The starting design is a 92-residue minibinder modelled against the ribonuclease P protein component of a Chloroflexota bacterium. Its loops lie along target strands rich in basic residues, with a helix resting nearby.

Target: MNQLTDKKLTRLRHSQDFSNVMKHGRHARGKILKVVACPNNLGYSRVGYSVNKATGCAVTRNQIKRRLRAIIRDYAIKPGLDIVAIPSRKASEASYKELEIDIKRSIDILQLEL

Starting design: DEEEADGGVQIPVPVSDDIELSLGRRDGRWYLNVWPAGSAEPEPLAKLRVSRETARELKRTFRAARALIQESGRLSREQARAFLSEVAAALQ

A model of the two together, with the target as the first chain:
Amino acid sequence: MNQLTDKKLTRLRHSQDFSNVMKHGRHARGKILKVVACPNNLGYSRVGYSVNKATGCAVTRNQIKRRLRAIIRDYAIKPGLDIVAIPSRKASEASYKELEIDIKRSIDILQLEL
Amino acid sequence: DEEEADGGVQIPVPVSDDIELSLGRRDGRWYLNVWPAGSAEPEPLAKLRVSRETARELKRTFRAARALIQESGRLSREQARAFLSEVAAALQ
């Protein structure tokens, strides 16, 4: 993990960008979350987190987002991708390890890593 | 051309504001799935195992629908009807 291999993932924040990924991206479903990835025209990649209110209260949803972000940060993601992670209701009860396994599976399936 | 990957890749086609179909592969088997639109849940409303040959035919139909969605944002009502008709024909 050095600066040359740790190209910063920025946050995908705007609703229009989320919608674009959902419409144009490739989708992978796991046991706990769905991941969608779409090429962008940028020199870097962005990751957004879409957590439904049915998953839990605001504190719980933010905790899920933080755990997902921490896990995804450790991957050397290919540049030029917009990625959306969408946990199911099961994510509120999932262990950190279960989230890790599901995310790794989705990253491998979608071939998002360098 | 596109390689078939095992392990949960989905080709989704929203057909209305309420319903999305997908063609997916899991454990070496192909499935046609029906989902509520926008669902991230692991289980679909309906799941039909299809043969590899049927999946190959469906994949062409789904890719064509994806191209229309990428171009226009969504399928029109007529396009969705045509898509569903092609899916039904492939399942016979």
């Amino acid at each position: 993990m050095n600066q040359l291999t740790d190209k910063k993932l920025t946050r995908l924040r705007h609703s229009q960008d989320f919608s674009n990924v959902m419409k144009h991206g490739r989708h992978a479903r796991g046991k706990i979350l769905k991941v969608v990835a779409c090429p962008n025209n940028l020199g870097y990649s962005r990751v957004g987190y879409s957590v439904n209110k049915a998953t839990g209260c605001a504190v719980t949803r933010n905790q899920i987002k933080r755990r997902l972000r921490a896990i995804i940060r450790d991957y050397a993601i290919k540049p030029g991708l917009d990625i959306v992670a969408i946990p199911s209701r099961k994510a509120s009860e999932a262990s950190y390890k279960e989230l890790e396994i599901d995310i790794k599976r989705s990253i491998d399936i979608l071939q998002l890593e360098l | 051309d596109e390689e078939e990957a095992d392990g949960g890749v989905q080709i989704p086609v929203p057909v209305s504001d309420d319903i999305e179909l997908s063609l997916g592969r899991r454990d070496g088997r192909w499935y046609l799935n029906v989902w509520p639109a926008g669902s991230a849940e692991p289980e679909p409303l309906a799941k039909l195992r299809v043969s590899r040959e049927t999946a190959r035919e469906l994949k062409r139909t789904f890719r064509a629908a994806r191209a229309l969605i990428q171009e226009s944002g969504r399928l029109s009502r007529e396009q969705a009807r045509a898509f569903l008709s092609e899916v039904a024909a492939a399942l016979q």

Binder G8 and Q10 pair backbone to backbone with target R29 and H27. The binder's S39 to P42 loop reaches from target R29 to K90, and its first helix meets target K23 and H24. All structures and outcomes here are model predictions, untested by experiment. Each variant is made from, and compared with, the best design so far, called the working design.

## A40K/P42V

Q: Binder A40 rests on target I86, and binder P42 on target K31 and K90. Is A40K/P42V a stronger or weaker binder?

A: Much weaker, by prediction, with no reliable placement on the target. Lysine may be repelled by this basic patch, and losing proline may loosen the loop.

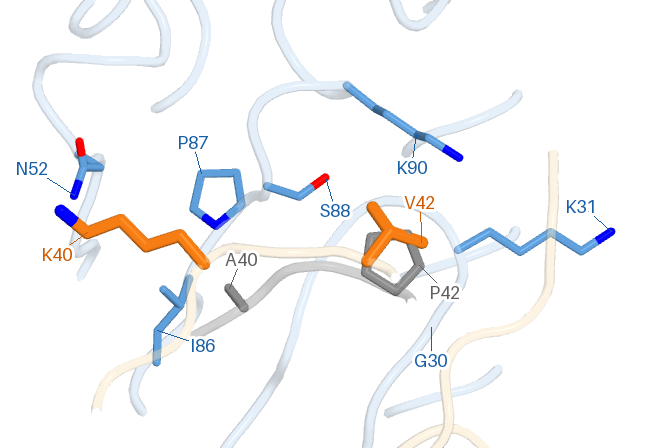
A40K/P42V near target K31, I86 and K90, with old side chains gray, new ones orange and target residues blue. In every panel, a dashed line is a polar contact in that particular model; the discussion ignores those that don't recur across predictions.

## S39D/G73D

Q: Binder S39 hydrogen-bonds through its backbone to target R29 and K34, while binder G73 grazes target K23. Could S39D/G73D give a tighter hold?

A: No, a looser hold is predicted, and the bound arrangement is uncertain. Adding negative charge is apparently not enough, even against a basic surface.

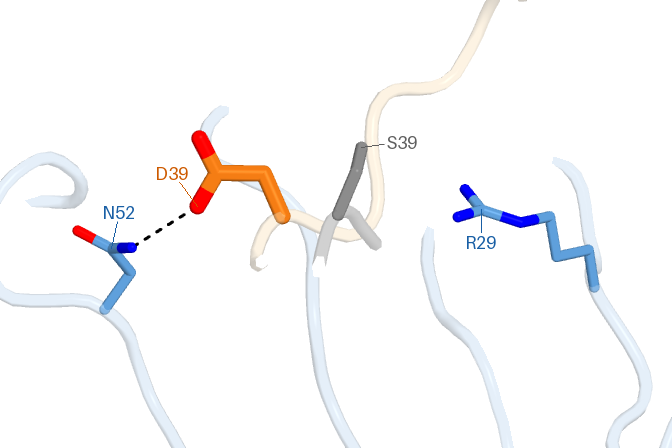
S39D with target R29 and N52.

## W35L/S39K/A40L

Q: Binder W35 lies against target R29, which the binder's S39 backbone also holds, and binder A40 meets target I86. Will W35L/S39K/A40L engage the target more strongly?

A: No, far less strongly in the model, which finds no convincing fit. Removing an aromatic partner for arginine while adding a positive charge nearby could explain this.

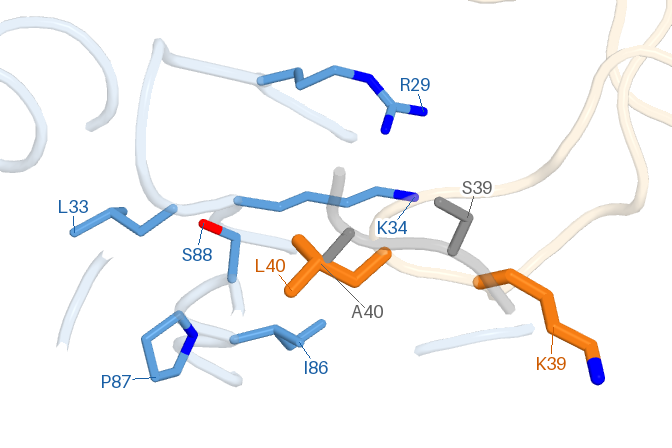
S39K/A40L with target R29, K34 and I86.

## G7L/A40I/E41D

Q: Binder G7 brushes target I109, and binder A40 touches target I86. Binder E41 contacts target R29 and S88 and forms a salt bridge with R89. What would you expect from G7L/A40I/E41D?

A: Expect weaker binding. No dependable complex emerges. Aspartate keeps the charge but may fall short of target R89, though either bulkier replacement could also be responsible.

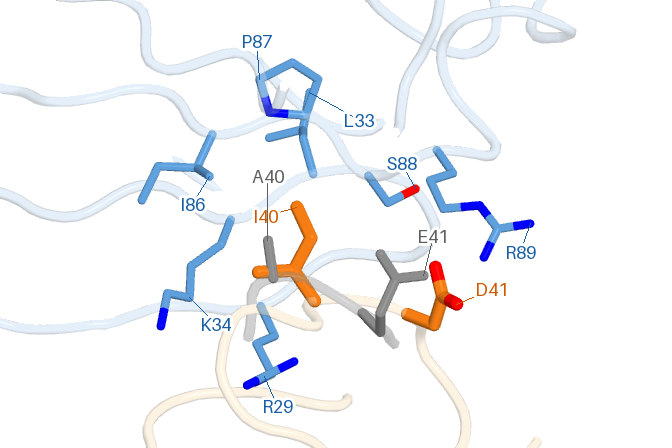
A40I/E41D with target I86, S88 and R89.

## G7I/W35E

Q: Binder G7 only skims target I109, whereas binder W35 leans on target R29. How would you characterise the outcome of G7I/W35E?

A: Impaired binding is predicted, with the binder's position unresolved. An acid may be a poor substitute for the ring, or the loop may need glycine's flexibility.

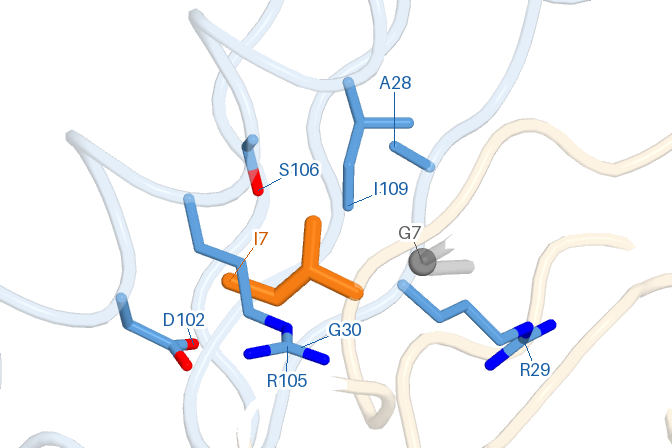
G7I with target R105, S106 and I109.

## E20R/W35H/R66Q

Q: Target R29 touches binder W35 and, faintly, binder E20. Binder R66 hydrogen-bonds to the target's K23 backbone. Is E20R/W35H/R66Q stronger or weaker?

A: Much weaker, the model predicts, and it cannot place the variant reliably. Target R29 would face a like charge and a smaller ring, while glutamine may lack the reach of the binder's arginine.

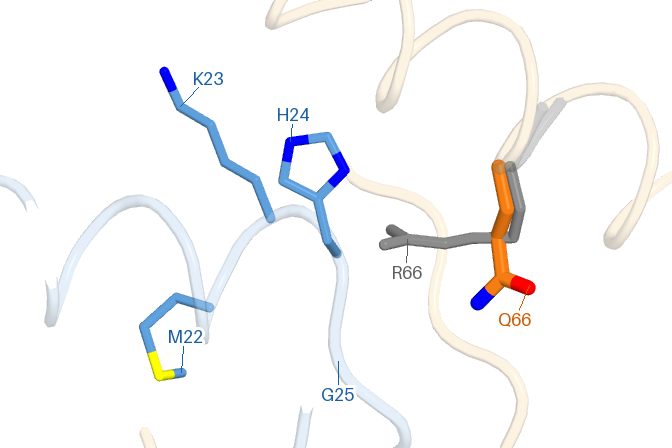
R66Q with target K23, H24 and G25.

## E41K/P42H

Q: Binder E41 pairs with target R89, and binder P42 sits against target K31 and K90. Could E41K/P42H tighten the hold?

A: No, the computed hold is far looser, with no clear docking arrangement. Reversing the charge probably turns attraction into repulsion, although the loss of proline may contribute.

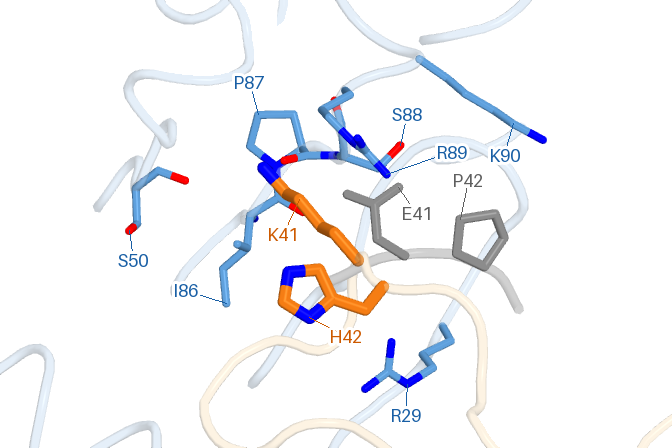
E41K/P42H with target S88, R89 and K90.

## G8K/E41Q

Q: Binder G8 bonds to the target's R29 backbone, and binder E41 bridges to target R89. Will G8K/E41Q engage more strongly?

A: No, far less strongly by prediction, and no trustworthy pose results. Glutamine keeps glutamate's length without its charge, so the pair may forfeit the salt bridge while adding an unwelcome lysine.

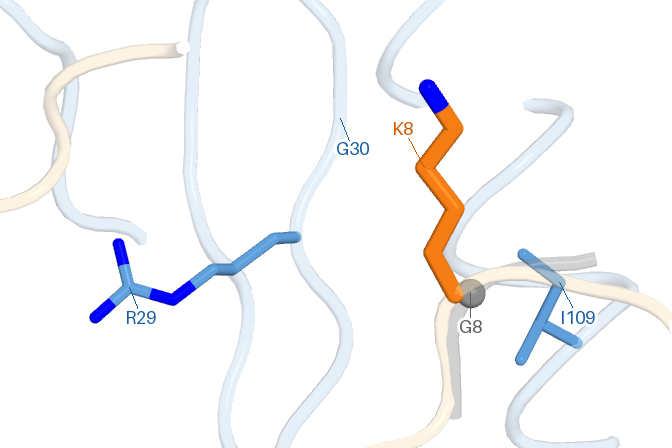
G8K with target R29, G30 and I109.

## I11E/W35F

Q: Binder I11 has no lasting target contact, and binder W35 rests on target R29. What would you expect from I11E/W35F?

A: Expect stronger binding, so this becomes the working design. Binder F35 still lies against target R29, suggesting that a phenyl ring suffices, while binder E11 has no steady partner. Elsewhere, binder R66 gains a hydrogen bond to the target's G25 backbone, and binder Q70 bonds to the backbone and side chain of target H24. The helix may be better seated, but neither change can be credited alone.

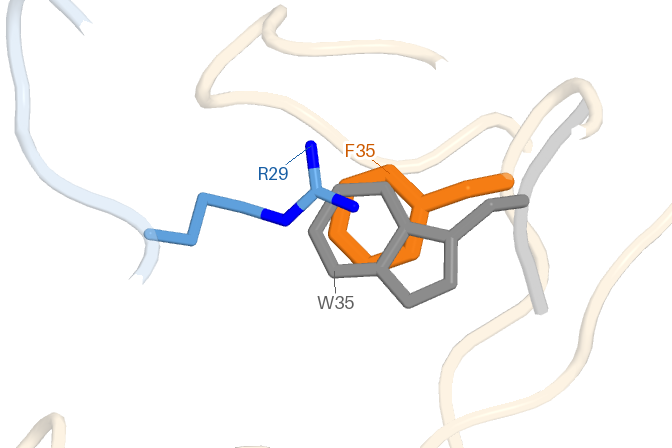
W35F with target R29.

## V9Y/A40I/I69V

Q: Binder V9 now touches target R26 and I109, binder A40 meets target I86, and binder I69 grazes target K23 and H24. How would you characterise V9Y/A40I/I69V?

A: Greatly impaired binding is predicted, without a settled placement. Tyrosine and isoleucine may crowd loops whose backbones need to approach the target closely.

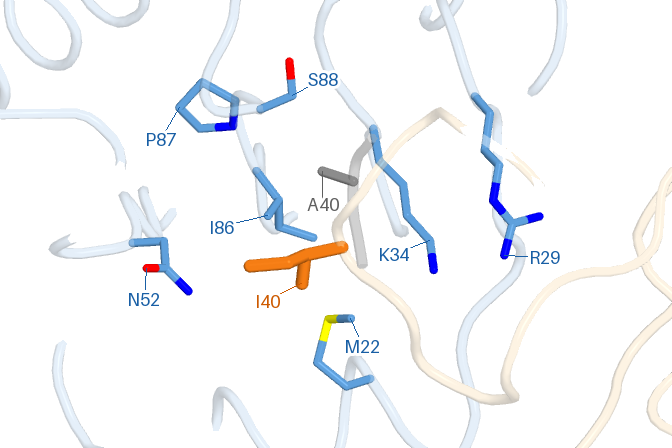
A40I with target K34, I86 and S88.

## Q10N/Q70E

Q: Binder Q10 pairs its backbone with target H27, and binder Q70 hydrogen-bonds to target H24. Is Q10N/Q70E stronger or weaker?

A: Much weaker in the model, with uncertain geometry. Glutamate lacks glutamine's hydrogen-bond donor, which may matter at target H24, and asparagine might alter the loop's preferred shape.

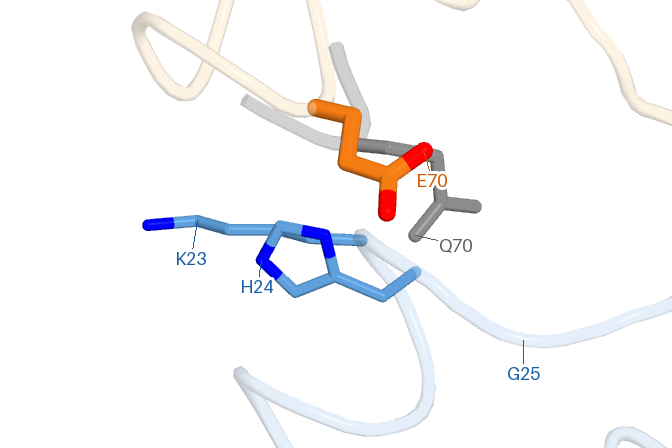
Q70E with target K23, H24 and G25.

## P12A/E43D/A80Q

Q: Binder P12 rests against target H27, while binder E43 and A80 make no consistent contact. Could P12A/E43D/A80Q give a tighter hold?

A: Yes, a far tighter hold is predicted, and all three changes join the working design. The binder shifts. Its A12 now pairs backbones with target H27 and touches R29, while its Q10 switches backbone partner from target H27 to R29. Binder V9 leaves target I109 for G30 and R105, and binder S39 loses its bond to target K34.

Proline has no backbone NH, so alanine plausibly supplies a donor for the target's strand edge. Binder D43 and Q80 have no steady contacts, but indirect contributions cannot be excluded.

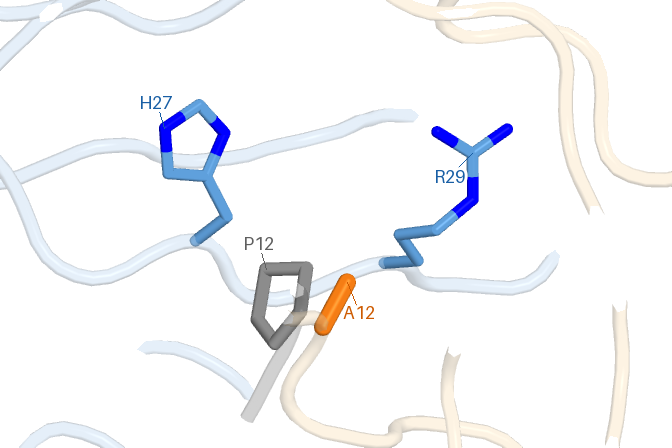
P12A with target H27 and R29.

## E3F/S72Y

Q: Binder E3 has no regular partner, and binder S72 brushes target H24. Will E3F/S72Y engage more strongly?

A: No, far less strongly, by prediction. Target I109 gains contact with binder E2 and, lightly, F3, while binder Y72 finds no stable contact. These small differences do not explain so large a drop.

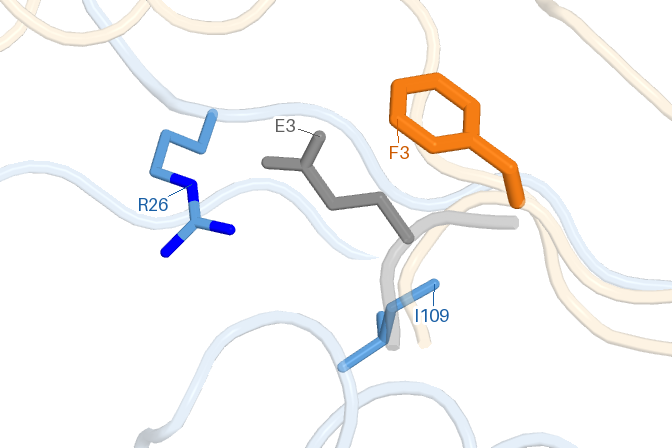
E3F with target R26 and I109.

## A40L/E41L

Q: Binder A40 now nestles against target I86 and S88, and binder E41 holds both the side chain and backbone of target R89. What would you expect from A40L/E41L?

A: Expect much weaker binding. The model offers no credible pose. Leucine cannot reproduce glutamate's polar bonds, which probably matters, and the extra bulk next door may add to the cost.

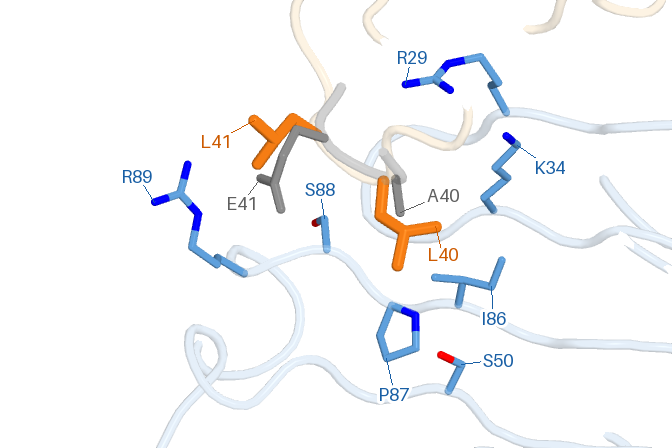
A40L/E41L with target I86, S88 and R89.

## S39T/A40L/E41A

Q: Binder S39 and E41 hold target R29 through their backbones, while binder A40 and E41 cover target I86, S88 and R89. How would you characterise S39T/A40L/E41A?

A: Predicted binding is severely impaired. The backbone bonds to target R29 survive, and binder L40 meets target R29, L33, K34 and S88. However, binder A41 no longer reaches target S88 or R89, binder P42 leaves target K31 and K90, and binder A12 stops touching target R29. Leucine can apparently fit here, but its packing does not seem to repay those losses.

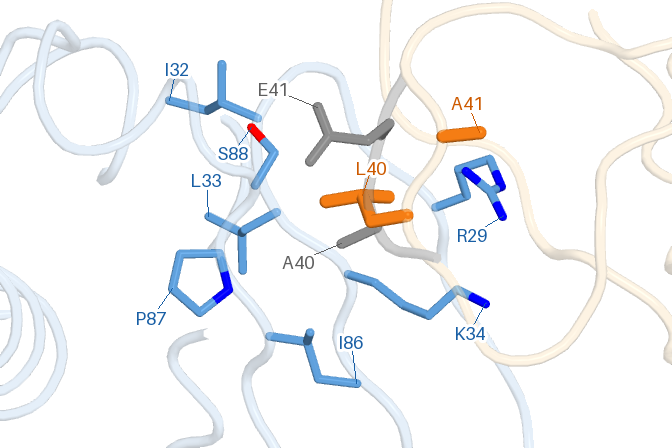
A40L/E41A with target R29, L33, K34 and S88.

## P14F/I69T/S72T

Q: Binder P14 lies on target H27, while target H24 meets binder I69 and, marginally, S72. Is P14F/I69T/S72T stronger or weaker?

A: Much weaker, as modelled. Binder F14 and T72 lack steady contacts, and binder T69 only skims target K23 and H24. Binder V13 takes up target H27, but binder V9 loses target G30 and R105, and binder Q10 loses its backbone bond to target R29. Disturbed packing may thus spread along the loop.

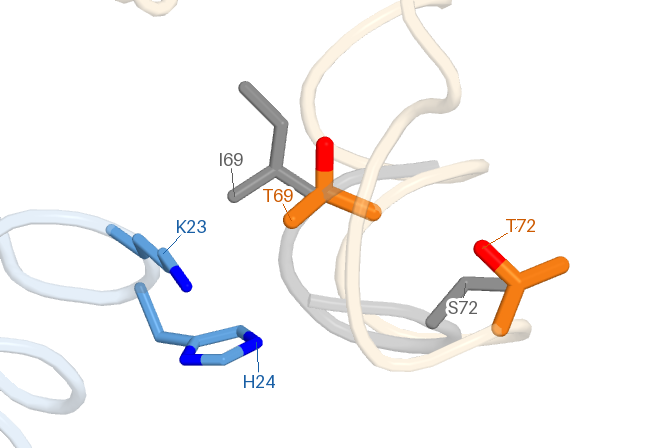
I69T/S72T with target K23 and H24.

## F35L/E41D/G73N

Q: Binder F35 flanks target R29, binder E41 pairs with target R89, and the binder's G73 backbone bonds to target H24. Could F35L/E41D/G73N tighten the hold?

A: No, a far looser hold is computed, with no well-defined complex. The missing ring, shorter acid and less flexible backbone could each contribute.

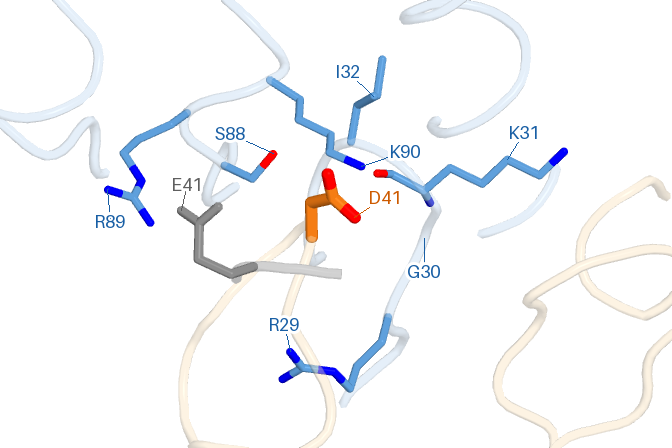
E41D with target R29, S88 and R89.

## What the target wants

The best design overall carries I11E/P12A/W35F/E43D/A80Q. Its interface is confidently modelled, and it is predicted to bind far better than the starting design.

Final design: DEEEADGGVQEAVPVSDDIELSLGRRDGRWYLNVFPAGSAEPDPLAKLRVSRETARELKRTFRAARALIQESGRLSREQQRAFLSEVAAALQ

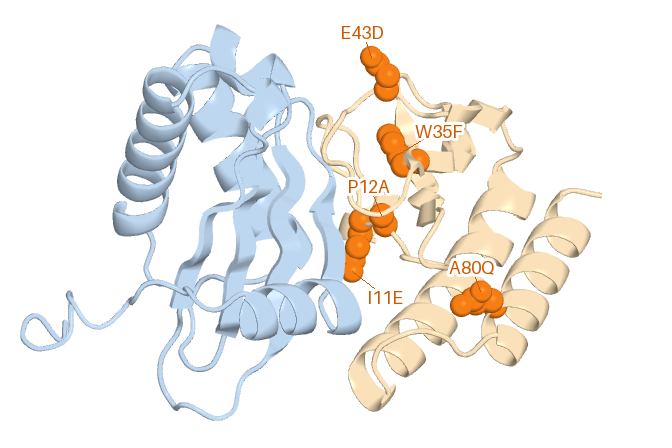
The final complex, with the target pale blue, the binder pale orange and side chains that differ from the start as orange spheres.

The predictions favor backbone pairing of binder Q10 and A12 with target R29 and H27, with a free NH at binder position 12 and compact V9 and P14 packing on either side. Target R29 is the hub, also met by the binder's aromatic F35 and its S39 and E41 backbones.

They also favor well-placed acids: binder E41 pairs with target R89, binder E20 with target R29 and K34, and binder E11 with target R26. Small A40 and rigid P42 flank the binder's E41, while its hydrophobic I69 and G73 backbone hold target H24.

The predictions argue against adding positive charge near this basic surface, enlarging binder A40, putting leucine, glutamate or histidine at binder position 35, or replacing binder E41, even with aspartate or glutamine. Because every variant combined changes, these preferences are inferred from recurring patterns and modelled contacts.